A minibinder against a DUF1493 family protein

The target is a DUF1493 family protein from Marixanthomonas spongiae.

Target sequence: MNMKRDTIFKKIRELIIRERWEYDFVIKESTSLQDDLKIYGDDATDFLTKFCEEFNCKPKDFKFDDYFAPEPSWTDLFRKKKKYKSFTVLDLIKAAEKGTLT

Starting binder sequence: MSPNEEERLRREVYRARRIVAEEIEKELGLPPDVARVFMRRYKRFRERFGLSLEEDLRILLELIEILRAVN

Structure prediction before any mutation:
């Protein structure tokens, strides 16, 4: 039996708040991890590791660099400006339902 | 501590963490990444030393006082 999507969403929202803090806006399925929650770099790595542990979700060829900026460094002066794909709470819900992070 | 008291304390902690992050970014005029890195390192510190919610809140409230005093 599949865990209800609403239950998964509530668990994901609690994980976000526990790992970060209580945001002053409502976290929705459309909420972006990087753009809205400012989860990128090592924060994204830390978060996704805990997410996969809590939801028994396994990374499978996950293109992290397509979604999340790296930690800023002096090499940013030489790196091209890059647009990142959006990774949302809905994407986390789908990963939890599927058991894989792709 | 009762489950209701723990939940209230947890909410206070989550709120206090938000205030600290905002104070670092807004009041010190530092790049947004500084607040993010500080809060990540503080999270790792809490996990390493196994801080209770009460200890966490005490530290956060002291940080808030300090951050507001430098303005």
């Amino acid at each position: 039996m599949n865990m209800k999507r609403d239950t998964i969403f509530k668990k994901i929202r609690e994980l976000i708040i526990r790992e970060r803090w209580e945001y002053d806006f409502v976290i929705k399925e459309s909420t972006s991890l990087q753009d809205d929650l400012k989860i990128y770099g090592d924060d994204a790595t830390d978060f996704l590791t805990k997410f996969c542990e809590e939801f028994n979700c396994k990374p499978k060829d996950f293109k992290f660099d397509d979604y999340f900026a790296p930690e800023p460094s002096w090499t940013d002066l030489f790196r091209k400006k890059k647009k990142y794909k959006s990774f949302t709470v809905l994407d986390l819900i789908k990963a939890a339902e599927k058991g894989t992070l792709t | 501590m009762s489950p209701n008291e723990e939940e209230r304390l947890r909410r206070e902690v989550y709120r206090a963490r938000r205030i600290v992050a905002e104070e670092i970014e807004k009041e010190l005029g530092l790049p947004p990444d500084v607040a993010r890195v500080f809060m990540r390192r503080y999270k790792r510190f809490r996990e390493r030393f196994g801080l209770s919610l009460e200890e966490d809140l005490r530290i956060l409230l002291e940080l808030i006082e300090i951050l507001r005093a430098v303005n």

All structures and binding outcomes described here are computed predictions, not measurements.

In the first round the binder is altered by Tyr14Phe, and its predicted grip on the target loosens. In the binder's first helix, Tyr14 rests against target Ile17 and Arg18, shares a backbone hydrogen bond with target Glu22, and hydrogen-bonds to target Glu14. Phenylalanine keeps all but the last, which suggests that the hydroxyl matters. The starting design remains the running best.

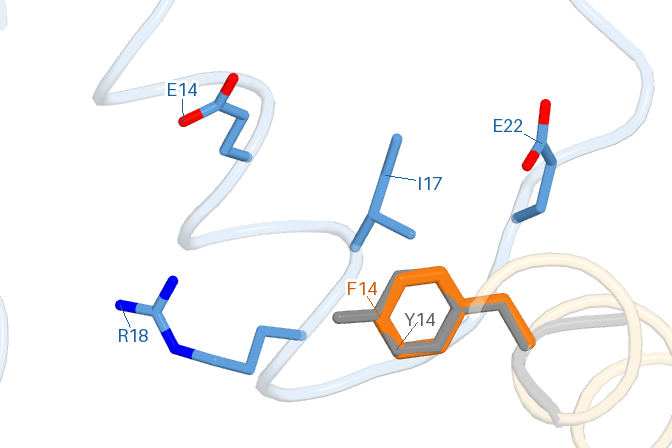
Tyr14Phe, with the old side chain in gray, the new one in orange, and target Glu14, Ile17, Arg18 and Glu22 in blue. These views use one predicted model apiece and draw its polar contacts as dashes; only those that persist from model to model count as bonds in the text.

Where Glu22Lys and Arg36Asn are made together, predicted affinity slips. Lys22 turns a like-charge encounter with target Asp24 into a salt bridge. In the second helix, however, Arg36 gives up hydrogen bonds to target Tyr40 and salt bridges to Asp43 and Glu71, while the shorter asparagine bonds to target Arg20 and the Lys38 backbone. That loss may outweigh the gain, though neither swap is tested alone.

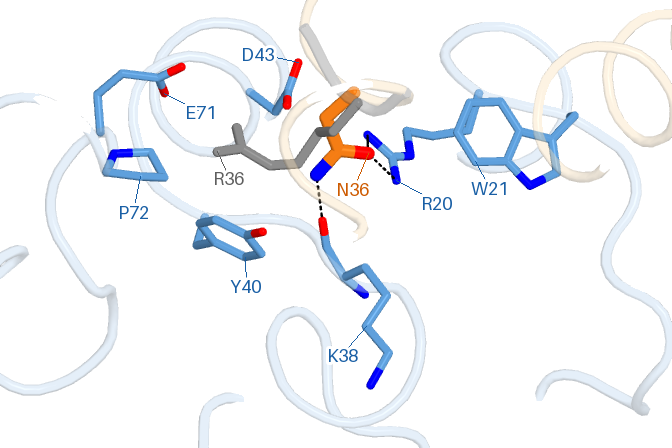
Arg36Asn with target Arg20, Lys38, Tyr40, Asp43 and Glu71.

In the Ala21Pro variant, the modelled hold on the target is much weaker. Ala21 lies against target Trp21, whereas the variant has no reliable placement. Proline lacks a backbone amide hydrogen and probably distorts the first helix.

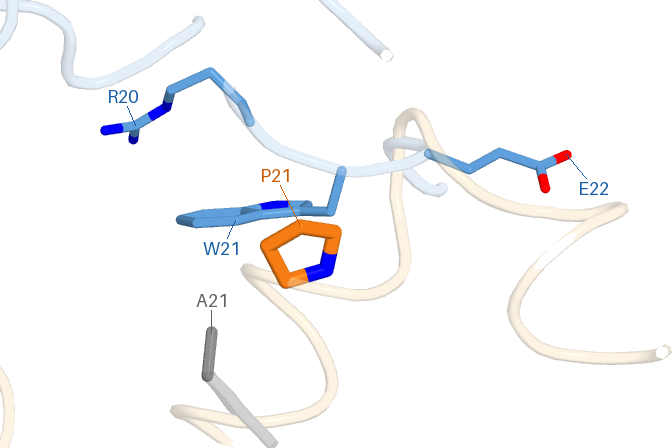
Ala21Pro, laid onto the earlier pose, with target Arg20, Trp21 and Glu22.

The predicted interface after Arg40His is plausibly far less stable. From the second helix, Arg40 lies along target Asp42 and Asp43 and forms salt bridges with Asp43 and Glu71. The variant's position is uncertain, but histidine, shorter and mostly neutral, seems a poor match for this acidic cluster.

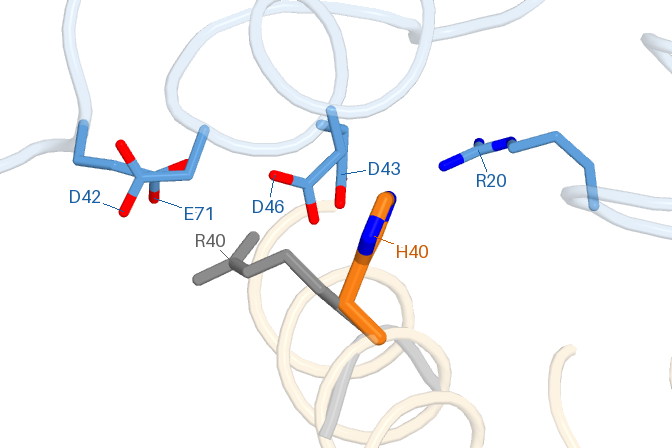
Arg40His, laid onto the earlier pose, with target Asp42, Asp43 and Glu71.

The binder is next altered by Tyr14Ile and Glu47Asp, and its computed grip loosens sharply. Isoleucine touches target Ile17 and Trp21 but loses the tyrosine's contacts with Glu14, Arg18 and Glu22. In the second helix, the shorter Asp47 only grazes target Lys50, with which Glu47 forms a salt bridge. Either loss could contribute.

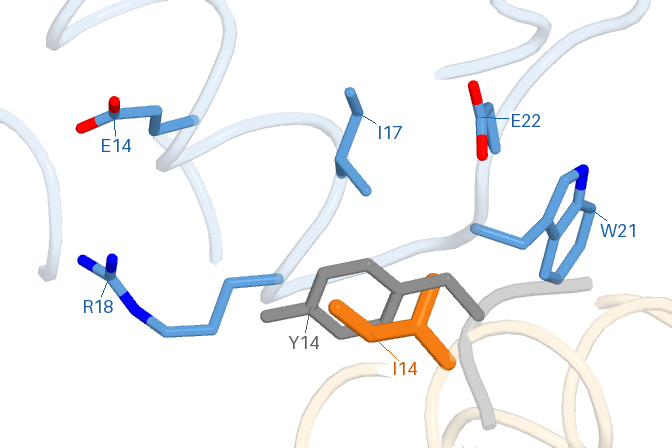
Tyr14Ile with target Glu14, Ile17, Arg18, Trp21 and Glu22.

Where Arg18Gly and Ala21Pro are combined, predicted affinity falls steeply, and no dependable complex emerges. Binder Arg18, in the first helix, ordinarily leans on target Trp21 and Tyr23 and hydrogen-bonds to the Glu22 backbone. Since the proline alone is already very damaging, this round says little about the glycine.

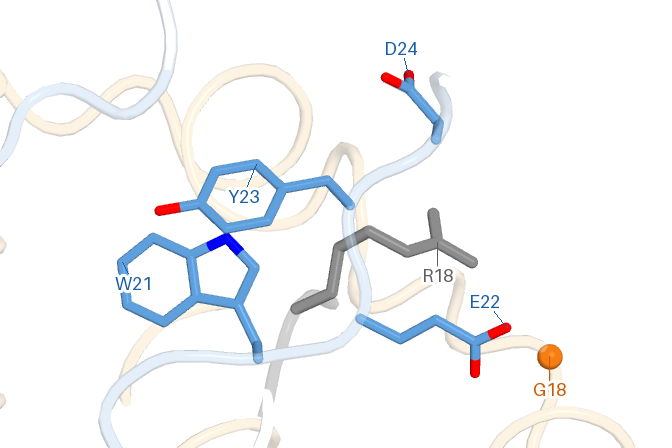
Arg18Gly, laid onto the earlier pose, with target Trp21, Glu22, Tyr23 and Asp24.

In the Lys43Gln variant, the predicted hold is far weaker. Lys43, in the second helix, forms salt bridges with target Glu19 and Asp46, whereas glutamine offers only a hydrogen bond to Glu19. Positive charge here appears to be worth more than relief from the nearby target Lys50.

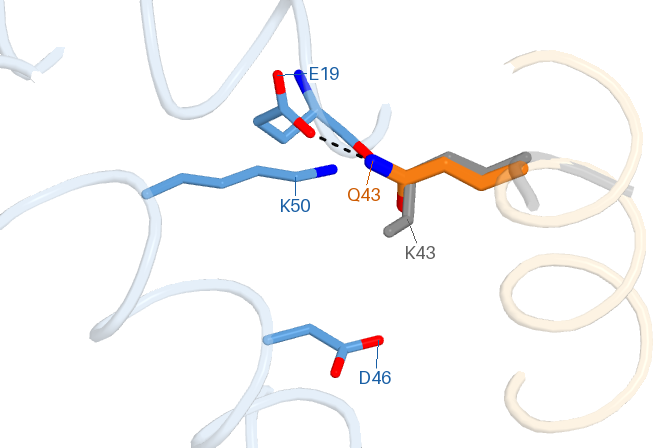
Lys43Gln with target Glu19, Asp46 and Lys50.

The modelled interface after Asp33Asn and Glu47Lys is plausibly less stable. Asn33, early in the second helix, still touches target Pro72 but loses the aspartate's hydrogen bond to Tyr40. Lys47 sets a like charge beside target Lys50 in place of a salt bridge. Both changes look unfavorable, and their effects cannot be separated.

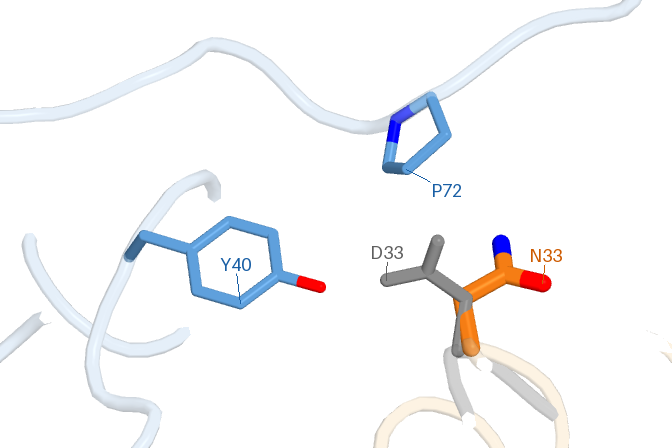
Asp33Asn with target Tyr40 and Pro72.

Altering the binder by Arg18Leu and Lys43Phe greatly loosens its predicted grip. Two positive side chains become hydrophobic, and the variant cannot be placed with confidence. Given the glutamine result, losing the charge of Lys43 could be explanation enough.

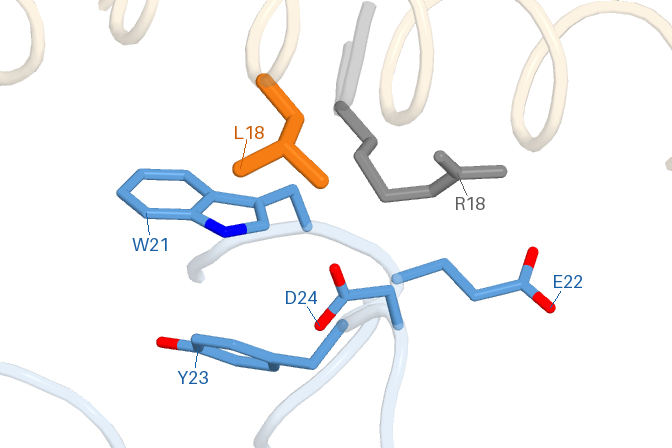
Arg18Leu with target Trp21, Glu22, Tyr23 and Asp24.

Where Arg40Glu is made, computed affinity drops steeply. No trustworthy binding position is found, but the swap would put a carboxylate among target Asp42, Asp43 and Glu71, presumably turning attraction into repulsion.

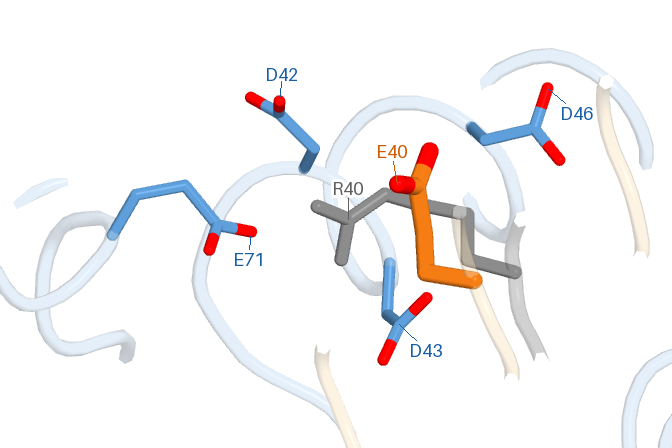
Arg40Glu with target Asp42, Asp43, Asp46 and Glu71.

In the Arg10Ala variant, the predicted hold is essentially unchanged. Arg10, in the first helix, only brushes target Glu14, and alanine makes no lasting contact, while binder Arg15 picks up a salt bridge to target Glu22. This peripheral arginine seems dispensable, but the swap brings no clear gain and is not kept.

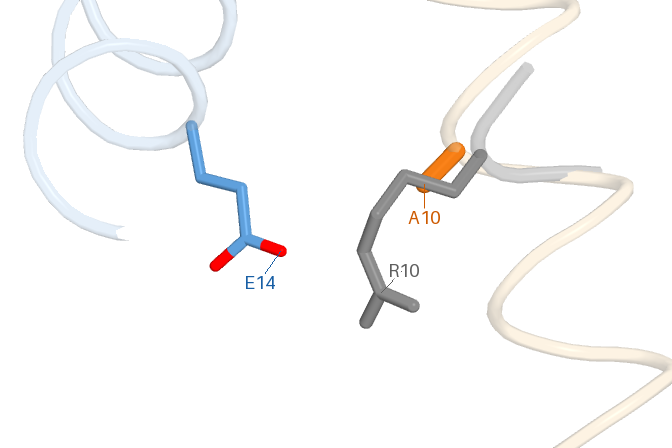
Arg10Ala with target Glu14.

The predicted interface after Tyr14Leu is plausibly much less stable. Leucine retains only the contact with target Ile17, and binder Arg18 also loses touch with target Tyr23 and the Glu22 backbone. Set beside the milder cost of phenylalanine, this suggests that a flat aromatic ring seats this stretch of helix better than a branched chain does.

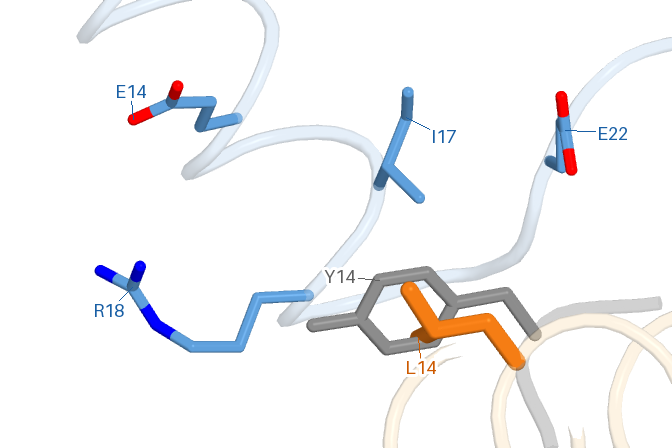
Tyr14Leu with target Glu14, Ile17, Arg18 and Glu22.

The binder is altered by Arg17Glu, and its modelled grip loosens greatly. Arg17, in the first helix, hydrogen-bonds to the backbone of target Arg18. The variant's placement is unresolved, but glutamate cannot donate such a bond, and its charge probably suits this acidic surface poorly.

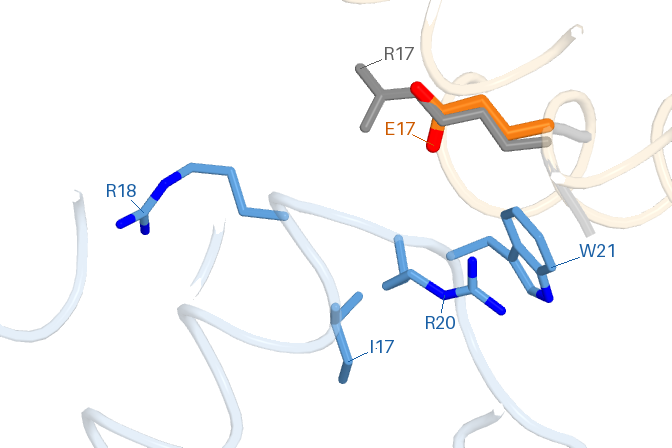
Arg17Glu with target Ile17, Arg18, Arg20 and Trp21.

Where Asp33Lys and Arg46Lys are made, predicted affinity plunges, leaving no credible docked arrangement. Binder Arg46 scarcely reaches target Arg18, and its swap preserves charge. Suspicion therefore falls on the reversal at position 33, beside target Tyr40 and Pro72, although the pairing leaves this unproven.

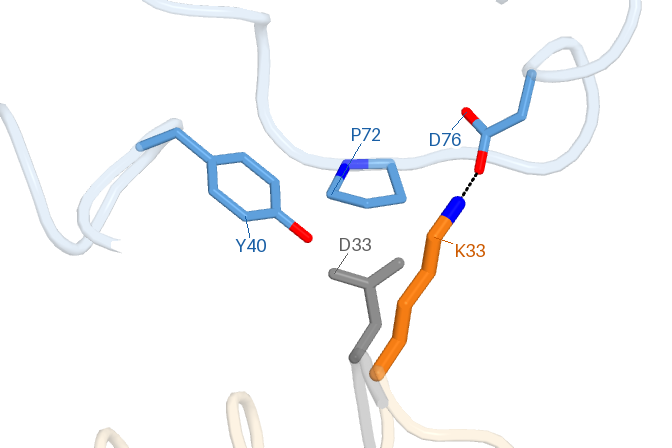
Asp33Lys with target Tyr40, Pro72 and Asp76.

In the Ala21Tyr variant, the predicted hold is stronger. Like alanine, tyrosine lies against target Trp21, but its ring probably covers more of the indole while, unlike proline, leaving the helix intact. Binder Tyr14 also gains packing against target Glu22, and the improvement comes despite Lys43 losing its salt bridge to target Asp46. This variant becomes the running best.

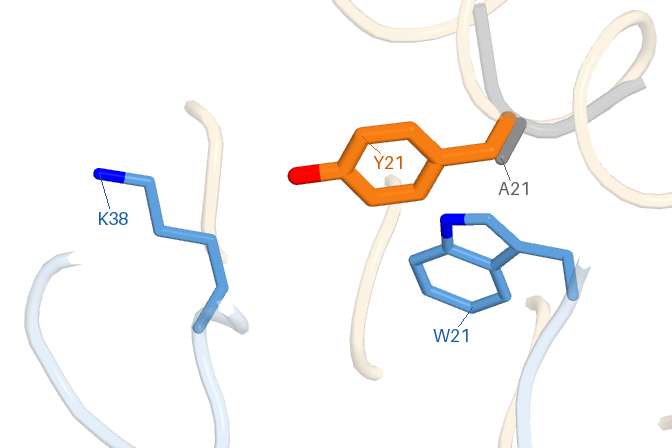
Ala21Tyr with target Trp21 and Lys38.

The computed interface after Arg18His and Arg40His is plausibly less stable than that of the running best. His18 stays against target Trp21 and Asp24 and bonds to the Glu22 backbone, but leaves Tyr23. His40 manages a hydrogen bond to target Asp43 where arginine now makes salt bridges with Asp42, Asp43 and Glu71. Binder Lys43 also shifts from target Glu19 to Asp46. The lost charge at position 40 is a likely cause, in line with the earlier histidine swap.

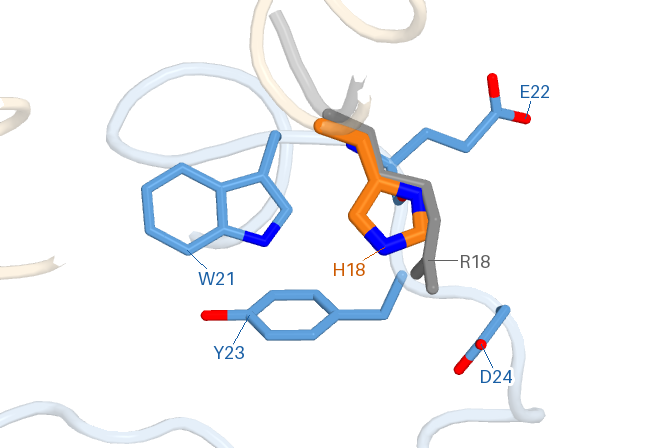
Arg18His with target Trp21, Glu22, Tyr23 and Asp24.

Altering the running best by Arg18Leu and Arg44Leu loosens its predicted grip severely. Leu18 touches only target Trp21. In the second helix, Leu44 abandons the arginine's salt bridge to target Asp46, and binder Arg40 takes up that partner while releasing Glu71. The acidic cluster may be left short of positive partners, though neither swap is isolated.

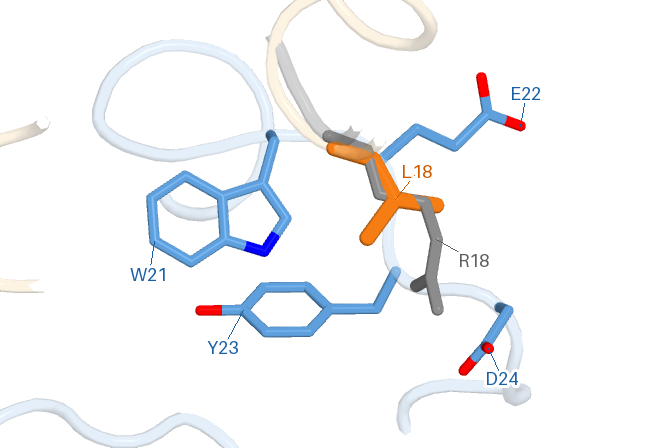
Arg18Leu with target Trp21, Glu22, Tyr23 and Asp24.

Where Arg18Gly and Pro32Glu are made, predicted affinity climbs. Glycine gives up the packing on target Trp21, Tyr23 and Asp24 and makes only glancing contacts. At the start of the second helix, Pro32 has no steady partner, but Glu32 lies against target Lys38 and Tyr40, making a salt bridge with the first and a hydrogen bond with the second. Binder Arg11 also gains a salt bridge to target Glu14. The glutamate is an appealing explanation, but the gain belongs to the pair, which shows that binder Arg18 is not essential here. Both swaps join Ala21Tyr in the running best.

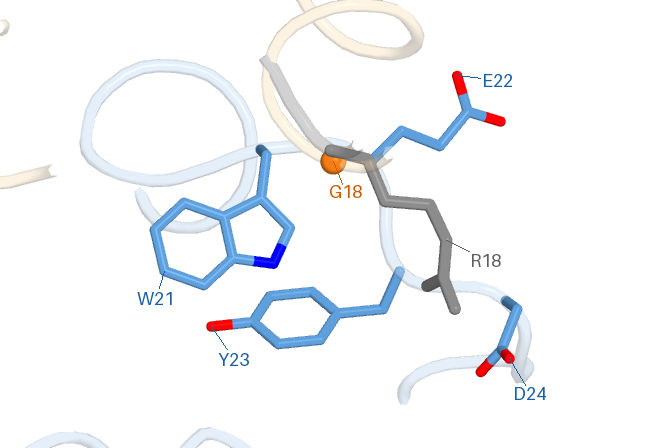
Arg18Gly with target Trp21, Glu22, Tyr23 and Asp24.

In the variant with Arg40Tyr and Arg44Asn, the modelled hold is weaker. Binder Tyr40 lies over target Asp42, Asp43 and Asp46 and hydrogen-bonds to Asp46, while Asn44 makes no steady contact. The salt bridges of both arginines vanish, and neutral contacts apparently cannot compensate, even with binder Lys43 bridging to target Asp46 again. The swaps are not kept.

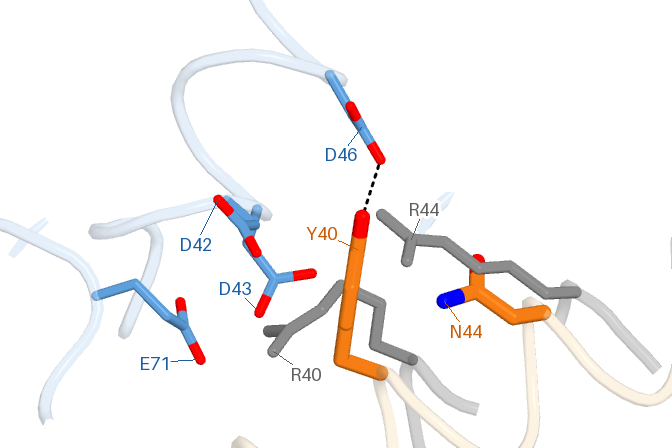
Arg40Tyr and Arg44Asn with target Asp42, Asp43, Asp46 and Glu71.

The best design overall carries Arg18Gly, Ala21Tyr and Pro32Glu. It is predicted to bind far better than the starting design, with a confidently modelled interface.

Final binder sequence: MSPNEEERLRREVYRARGIVYEEIEKELGLPEDVARVFMRRYKRFRERFGLSLEEDLRILLELIEILRAVN

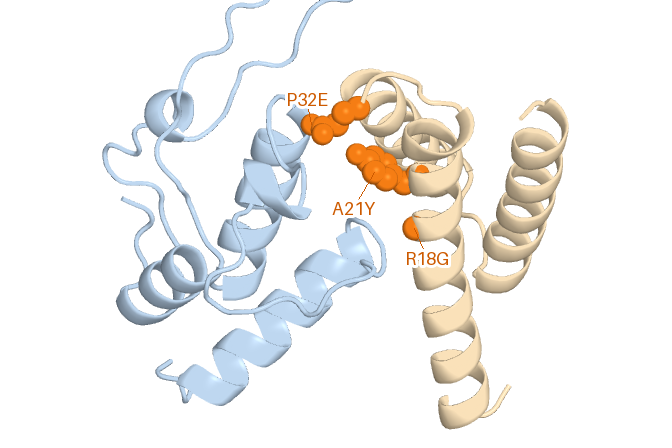
The final complex, with the target in pale blue, the binder in pale orange, and the side chains that differ from the start as orange spheres.

Against this target, the predictions favor a second helix that presents long, positive side chains: Arg36 and Arg40 for target Asp43 and Glu71, Lys43 for Glu19, and Arg44 for Asp46. The evidence is most direct at positions 40 and 43, since the others change only in pairs. Near the start of that helix, the best design uses acidic side chains, with Glu32 meeting target Lys38 and both Glu32 and Asp33 bonding to target Tyr40.

On the first helix, the predictions favor tyrosine at position 14 against target Ile17 and Arg18, arginine at 17 to reach the target backbone, and tyrosine at 21 against target Trp21, which binder Met39 also touches. Position 10 tolerates alanine, and position 18 accepts glycine in the company of Glu32. The changes to avoid are proline at 21, branched aliphatic side chains at 14, negative charge at 17 or 40, and neutral replacements for the basic residues that face the target's acidic cluster.